A protein surface that offers both a strand edge and a patch of hydrophobic side chains poses a double problem: a binder must line up backbone hydrogen bonds while fitting its own side chains against the patch, with charged residues close by. Here that surface belongs to 3-dehydroquinate dehydratase from Dictyoglomus turgidum, and the binder is a 73-residue miniprotein. All structures and effects described are computed, and none has been confirmed by experiment.

The target sequence: MIKVLVLHGPNLNLLGVREPNIYGRVDFQTLNNLILQKAKEREIEVEIKQSNFEGQLIDWIQEYRDWADAIIINPGALTHYSYSLRDALLAFGKPVIEVHISNIYKREEFRHHSVIAPVALGQISGFGVNSYLLALEAIFLYFNK

The starting binder: VRHWYPLIDEAFEVFLNDPEGDEIEKDFLIRLKDKDGEMTIEATARARFDPDAGPGEPLYKLLSAEIKIIENN

This is the structural model for those sequences.
């Protein structure tokens, strides 16, 4: 059974409250229920964690290093500048998929760069909450090729 | 990169079935890279809700899609 750590970065717990034109109308609880449902369909075991603290995300990456076969992470704004998070994901040494709800390449200019993308297996953005579900599917395909 | 092709099909299926209103436009990116190759899909797609959709048909009709696919093996 494939085991996936799902990490939501800063402010993702506000999904459904802020900026529905950018992030859609699905709230954070519904997102996590959809992740659990997709994981069940693929016989993937998931652990889902959210934090606004960079260090907490890093600690969970280290804590779950032996348990997780892959990580799905929405780093929020950390994706643009957190080399500490990048180093933690690199040290994890297993597949990482970076996800974003909106297409960051169609927003403000500073959002066009990801320091996470170079250490990740993949990046999926702009599908709303389905970016996470597509990431689960990508992980399934990766381990079943 | 052919092992990623089923993901492309699923991406458009989720786009055409995600209930968001009468007309939708999305810009999306999928980039996947492993030792066997790299695939990037960049797209802008527009769709309109189809009130006549039957069972098994998408909720949305595709109006247009601007798709760039880049594969490196």
């Amino acid at each position: 059974m494939i085991k996936v750590l799902v990490l939501h970065g800063p402010n993702l717990n506000l999904l459904g409250v802020r900026e529905p034109n950018i992030y859609g109308r699905v709230d954070f609880q519904t997102l996590n229920n959809l992740i659990l449902q997709k994981a069940k369909e693929r016989e993937i075991e998931v652990e889902i964690k959210q934090s606004n603290f960079e260090g907490q995300l890093i600690d969970w990456i280290q804590e779950y290093r032996d348990w997780a076969d892959a990580i799905i992470i929405n780093p929020g704004a950390l994706t643009h500048y957190s080399y500490s998070l990048r180093d933690a994901l690199l040290a994890f040494g297993k597949p990482v998929i970076e996800v974003h709800i909106s297409n960051i390449y169609k927003r403000e200019e500073f959002r066009h760069h990801s320091v996470i993308a170079p250490v990740a297996l993949g990046q999926i953005s702009g599908f709303g909450v389905n970016s996470y579900l597509l990431a689960l599917e990508a992980i399934f395909l990766y381990f079943n090729k | 990169v052919r092992h990623w092709y089923p993901l492309i099909d699923e991406a458009f299926e989720v786009f055409l079935n995600d209930p968001e209103g009468d007309e939708i436009e999305k810009d999306f990116l999928i980039r996947l890279k492993d030792k066997d190759g790299e695939m990037t899909i960049e797209a802008t797609a527009r769709a309109r809700f189809d009130p006549d959709a039957g069972p098994g048909e998408p909720l949305y009709k595709l109006l247009s899609a601007e798709i760039k696919i880049i594969e490196n093996n």

The binder's first strand pairs with target residues Leu121 to Ser125, while its first helix lies across target Phe127, Leu134, Ala138 and Leu141. Each mutant is compared with the parent sequence, meaning the best design so far.

What does A11L/F28Y/L32M do to the starting binder? It is predicted to be strongly deleterious, and is dropped. Binder Ala11 touches target Phe127 and Leu134, but leucine keeps only Phe127, and binder Leu7 also loses Leu134. Tyr28 retains the phenylalanine's contacts with target Gly126 and Phe127, while Met32 presses more closely on target Leu121 and Gly122. Crowding may displace the helix, though no single mutation can be blamed.

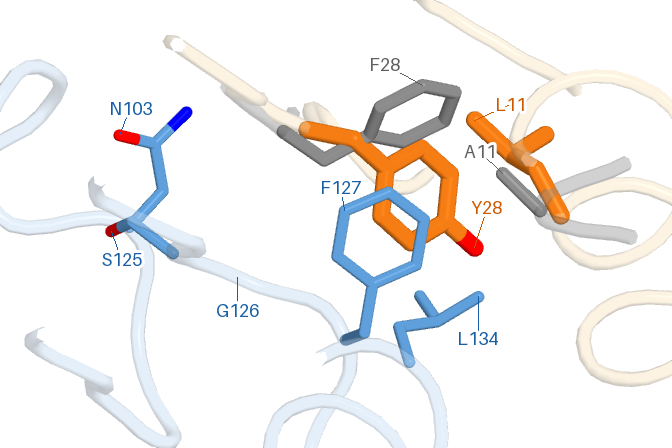
F28Y and A11L near target Gly126, Phe127 and Leu134, with old side chains in gray, new ones in orange and target residues in blue. These views use one predicted model apiece and draw its polar contacts as dashes; some don't hold up in repeat predictions, and the text doesn't count them.

How does E10L/L29F/T44N fare? The predicted effect is beneficial, and this mutant becomes the parent sequence. In the binder helix, Glu10 forms a salt bridge with target Lys38 but sits near the like charge of target Glu137. Leucine gives up both interactions and still rests on target Leu134 and Glu137. On the strand, Phe29 keeps the leucine's contacts with target Tyr105, Gln123 and Ser125, while Asn44 loses a faint touch on target Lys106. Relief of repulsion is a plausible explanation, but the mutations are not separated.

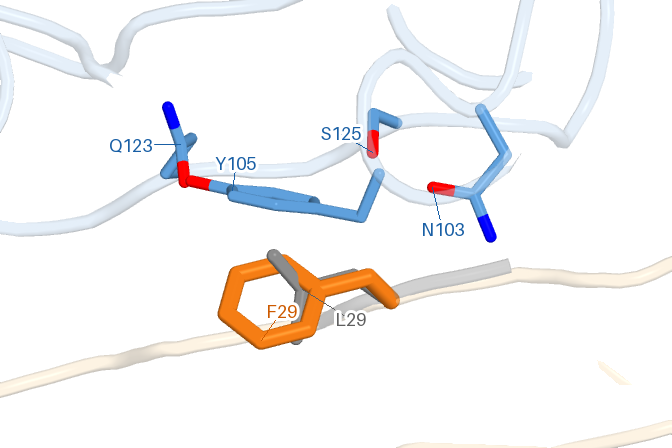
L29F beside target Asn103, Tyr105, Gln123 and Ser125.

What about H3I, at the start of the binder helix? It is predicted to be beneficial and is carried forward. Both side chains lie against target Lys145, whose hydrocarbon stem may suit isoleucine better. Binder Lys33 gains a hydrogen bond to the backbone of target Ala120 and packs against Leu121. Meanwhile, target Lys145 loses its salt bridges to binder Asp34 and Asp36, along with its unfavorable proximity to binder Lys35, so those bridges appear dispensable.

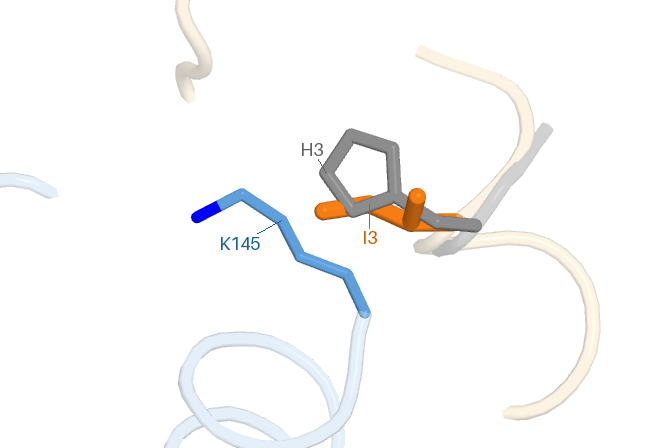
H3I next to target Lys145.

What happens with P6Y, one turn along? The prediction is deleterious. Tyrosine touches target Leu141 just as proline does, but binder Leu7 and Leu10 both lose target Leu134, and Leu7 picks up Leu141. The larger ring may shift the helix away from its better fit.

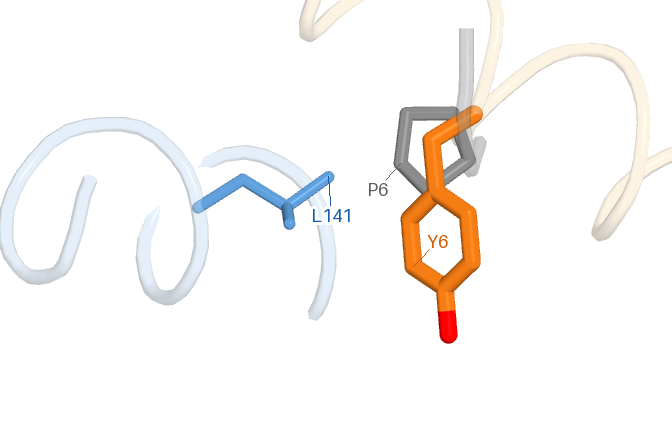
P6Y next to target Leu141.

How does the helix respond to L7Q? This mutation is predicted to be strongly deleterious, leaving no reliable bound arrangement. Binder Leu7 nestles among target Leu134, Glu137 and Ala138. Glutamine is of similar size, but its amide probably lacks hydrogen-bond partners in this largely nonpolar spot.

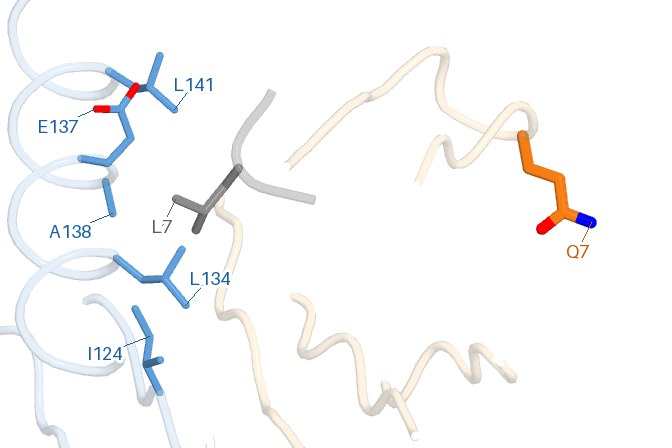
L7Q overlaid on the parent's pose, among target Leu134, Glu137, Ala138 and Leu141.

And L32Y, on the pairing strand? A large deleterious effect is predicted, and the binder can no longer be placed with confidence. Its Leu32 only grazes target Leu121, Gly122 and Ala138. A light contact need not mean spare room, and a rigid ring may not fit so close to the paired backbones.

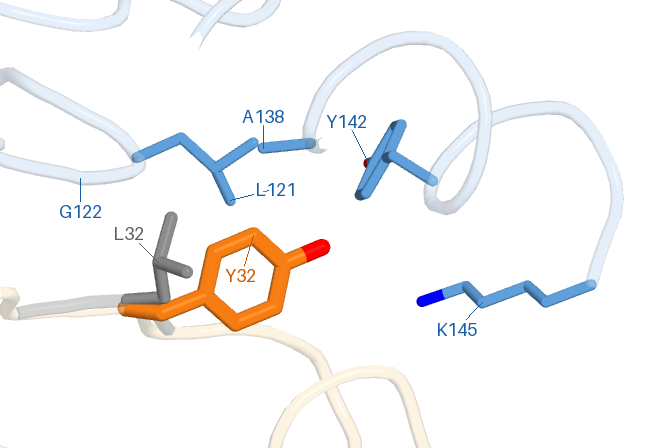
L32Y near target Leu121, Gly122, Ala138 and Tyr142.

What comes of combining P6T/L7Y/K33M? The mutant is predicted to be severely deleterious, and its pose shifts. Binder Thr6 loses the proline's contact with target Leu141. Tyr7 donates a hydrogen bond to the backbone of target Leu134 and trades Glu137 for Leu141. Met33 keeps the strand pairing with target Leu121 but loses the lysine's bond to Ala120. The new interactions, including a salt bridge from binder Asp22 to target Arg25, evidently do not compensate.

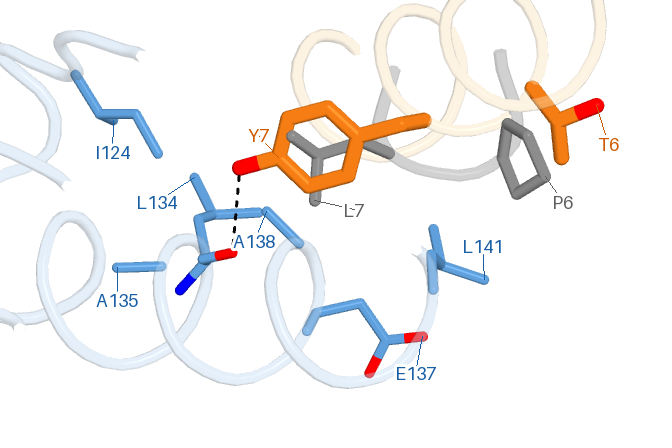
L7Y and P6T near target Leu134, Glu137, Ala138 and Leu141.

What does F28Y do by itself? It is predicted to be strongly deleterious, with no dependable pose. Binder Phe28 lies against target Gly126 and Phe127, and tyrosine adds only a hydroxyl, which presumably finds too little room or no partner. This mutation could therefore have been enough to spoil the first mutant.

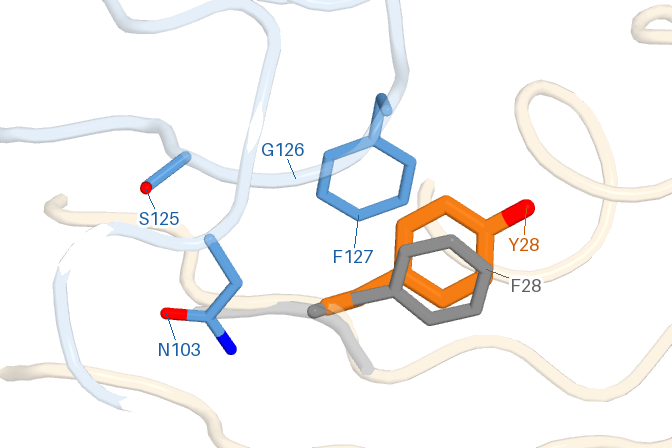
F28Y overlaid on the parent's pose, beside target Ser125, Gly126 and Phe127.

How does F29M compare, one residue along? It is predicted to be neutral, so phenylalanine stays. Methionine covers the same target residues, Tyr105, Gln123 and Ser125, and preserves the backbone hydrogen bond to Ser125. Neighbors on a strand point in opposite directions, and this side seems not to need a ring.

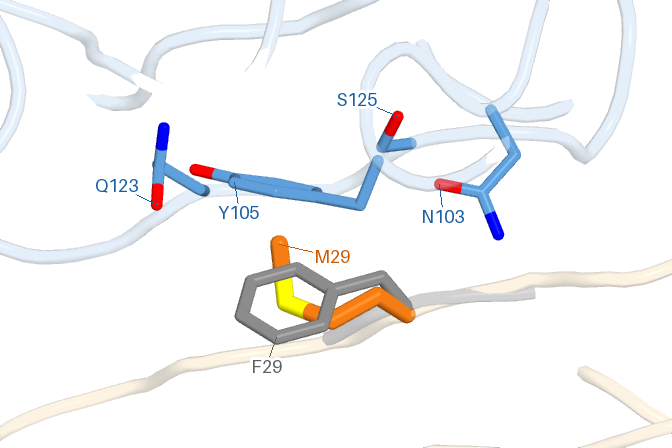
F29M beside target Tyr105, Gln123 and Ser125.

What is the effect of L7F? The prediction is strongly deleterious, and no clear binding mode emerges. Phenylalanine is hydrophobic like binder Leu7, so polarity cannot be the only concern here. The space between target Leu134, Glu137 and Ala138 probably suits a compact branched chain better than a flat ring.

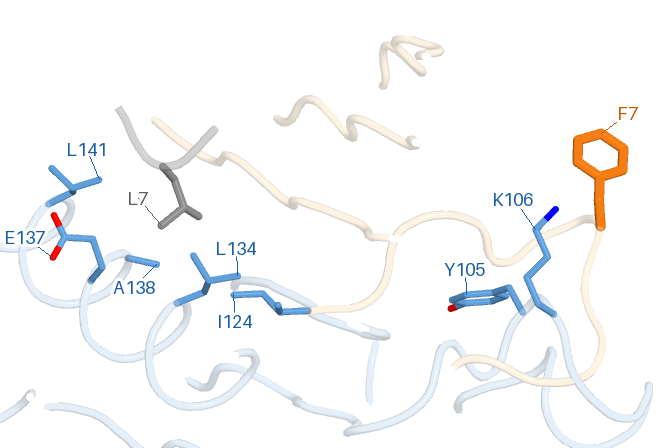
L7F overlaid on the parent's pose, near target Ile124, Leu134, Glu137 and Ala138.

What about A11I, in the middle of the binder helix? It is predicted to be deleterious. Like leucine earlier, isoleucine keeps target Phe127 but loses Leu134. Alanine's methyl group seems to let the helix approach closely enough to reach both.

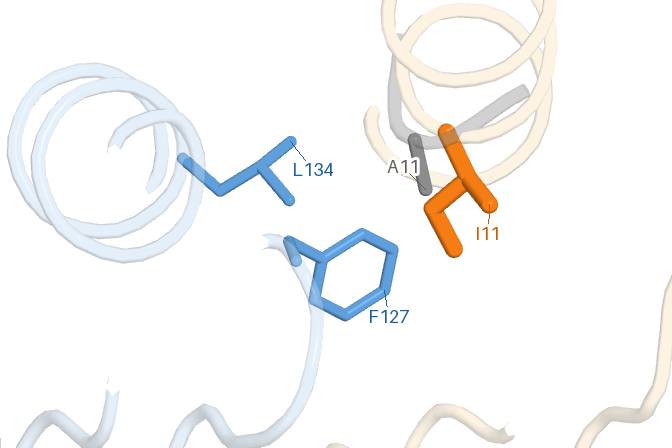
A11I facing target Phe127 and Leu134.

And A11F at the same position? This time the predicted effect is strongly deleterious, and the binder's placement becomes uncertain. A ring where alanine meets target Phe127 and Leu134 likely crowds the interface even more than isoleucine does.

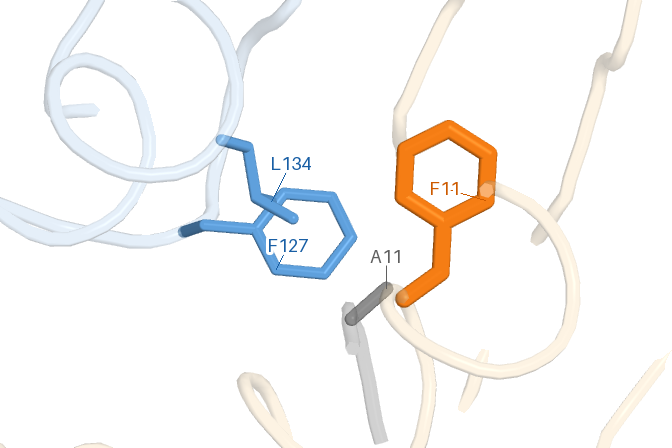
A11F facing target Phe127 and Leu134.

How does the strand take F28H? The mutation is predicted to be highly deleterious, without a trustworthy pose. Histidine offers target Gly126 and Phe127 a smaller, more polar ring. Together with tyrosine, it suggests that binder position 28 needs a wholly nonpolar one.

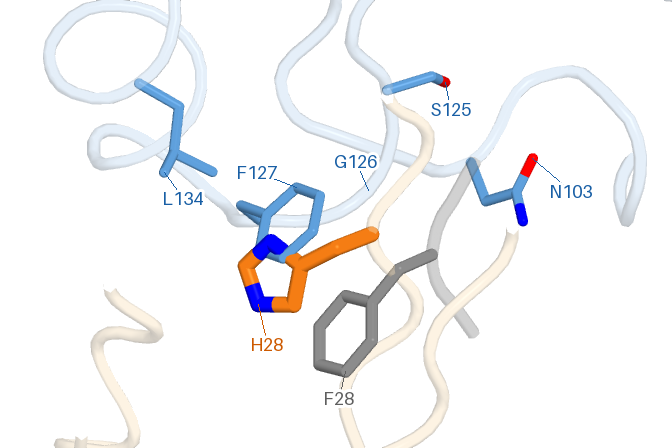
F28H overlaid on the parent's pose, near target Gly126, Phe127 and Leu134.

What does L7Y do alone? It is predicted to be strongly deleterious and yields no settled complex. The hydrogen bond to target Leu134 seen in the triple mutant is thus a poor guide. As with phenylalanine, the ring probably fits badly in the place of binder Leu7.

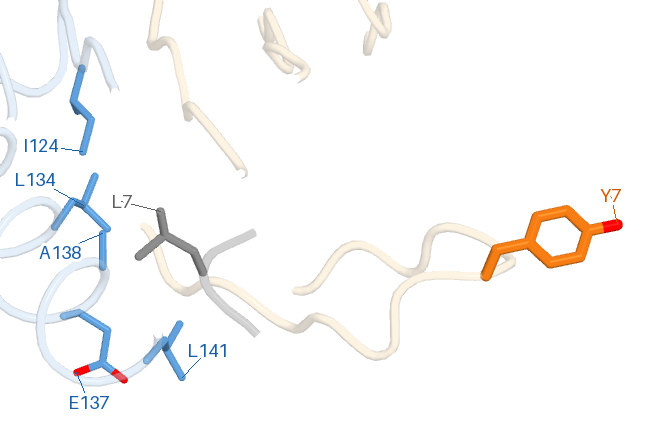
L7Y overlaid on the parent's pose, among target Leu134, Glu137, Ala138 and Leu141.

What about the smaller ring of L7H? Again a large deleterious effect is predicted, with the pose left unresolved. Histidine is both flat and polar, so it may combine the drawbacks of phenylalanine and glutamine against target Leu134 and Ala138.

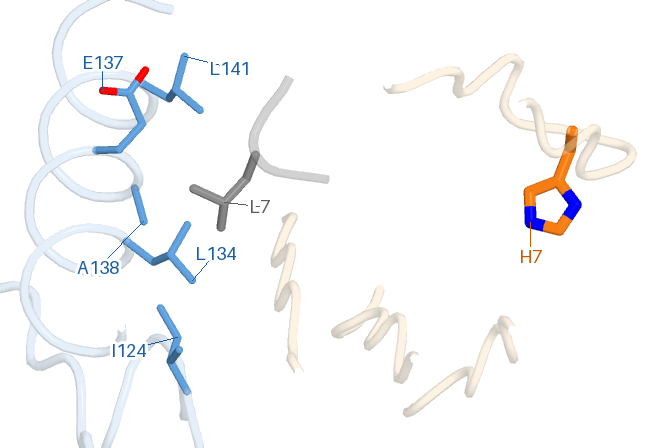
L7H overlaid on the parent's pose, among target Leu134, Glu137, Ala138 and Leu141.

What does M39E do on the binder's second strand? It is predicted to be beneficial, giving a new parent sequence. Neither side chain makes lasting contact with the target. Elsewhere, binder Trp4, Phe15 and Glu20 gain packing against target Leu121, Phe127 and Val26, respectively. Binder Pro6 loses target Leu141, Phe29 loses Gln123, and Asp27 loses a backbone hydrogen bond to Asn103. The effect seems indirect, and the contacts do not reveal its cause.

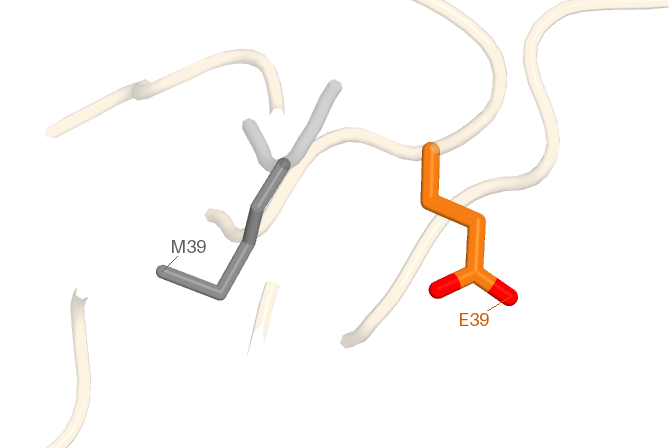
M39E with the old binder overlaid on the new pose, and no target residue near enough to be drawn.

How does L7Y/F15P/E23L fare on this parent? It is predicted to be strongly deleterious, with no convincing pose. The mutant replaces binder Leu7, the Phe15 that touches target Phe127, and the loop residue Glu23, which brushes target Asn21. Proline may disturb the helix, but L7Y alone was already very damaging in the previous parent, so little can be concluded about the other mutations.

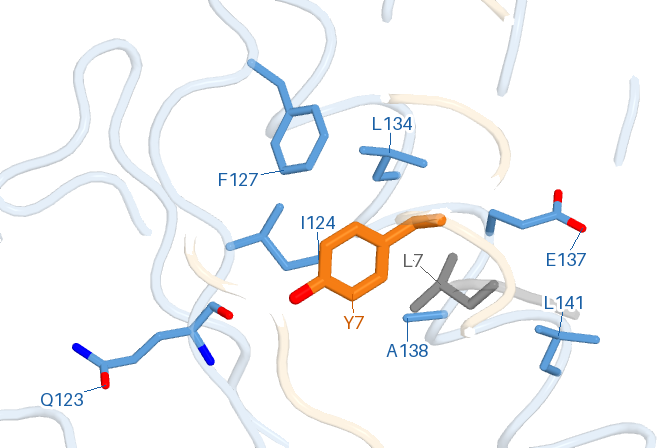
L7Y overlaid on the parent's pose, near target Phe127, Leu134, Glu137 and Ala138.

What happens with F29T? The predicted effect is neutral, and the parent sequence stands. Threonine keeps the contact with target Tyr105 and the backbone bond to Ser125, adding a hydrogen bond to target Asn103. Binder Arg31 also engages Tyr105. These polar gains may simply offset the lost ring.

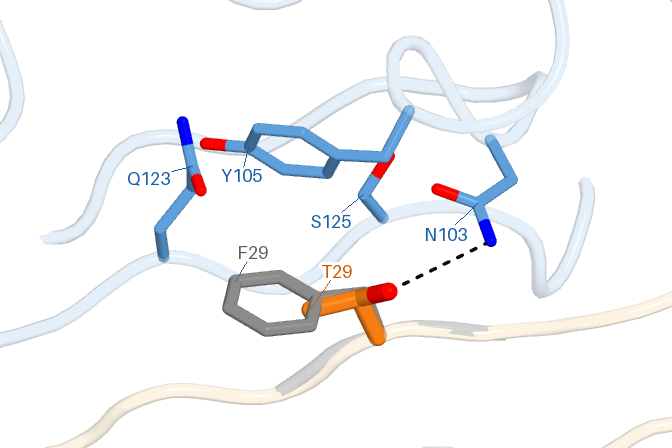
F29T beside target Asn103, Tyr105, Gln123 and Ser125.

The best design overall carries H3I/E10L/L29F/M39E/T44N. Its modelled interface is confident, and it is predicted to be a large improvement on the start.

Its sequence: VRIWYPLIDLAFEVFLNDPEGDEIEKDFFIRLKDKDGEETIEANARARFDPDAGPGEPLYKLLSAEIKIIENN

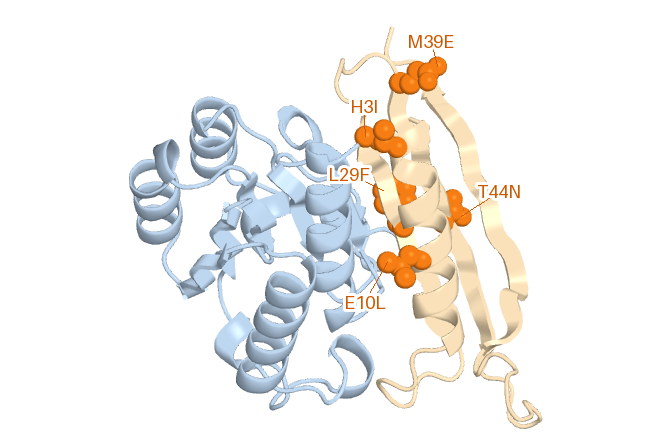
The final complex, with the target in pale blue, the binder in pale orange and side chains that differ from the start as orange spheres.

For this target, the predictions favor a closely fitted hydrophobic face beside a paired strand. On the binder helix, that means leucine at position 7 against target Leu134 and Ala138, and a small alanine at 11 against Phe127 and Leu134. On the strand, it means phenylalanine at 28 against target Gly126 and Phe127, with backbone bonds from positions 29, 31 and 33 to target Ser125, Gln123 and Leu121. Binder Trp4 and Ile30 add packing, though neither was varied.

Around this core, the predictions favor isoleucine at binder position 3, glutamate at 39 and, less certainly, leucine at 10 beside target Glu137. Position 29 accepts aromatic, flexible or small polar side chains. They disfavor rings or polar groups at 7, added bulk at 11, polar rings at 28, and tyrosine at 6 or 32.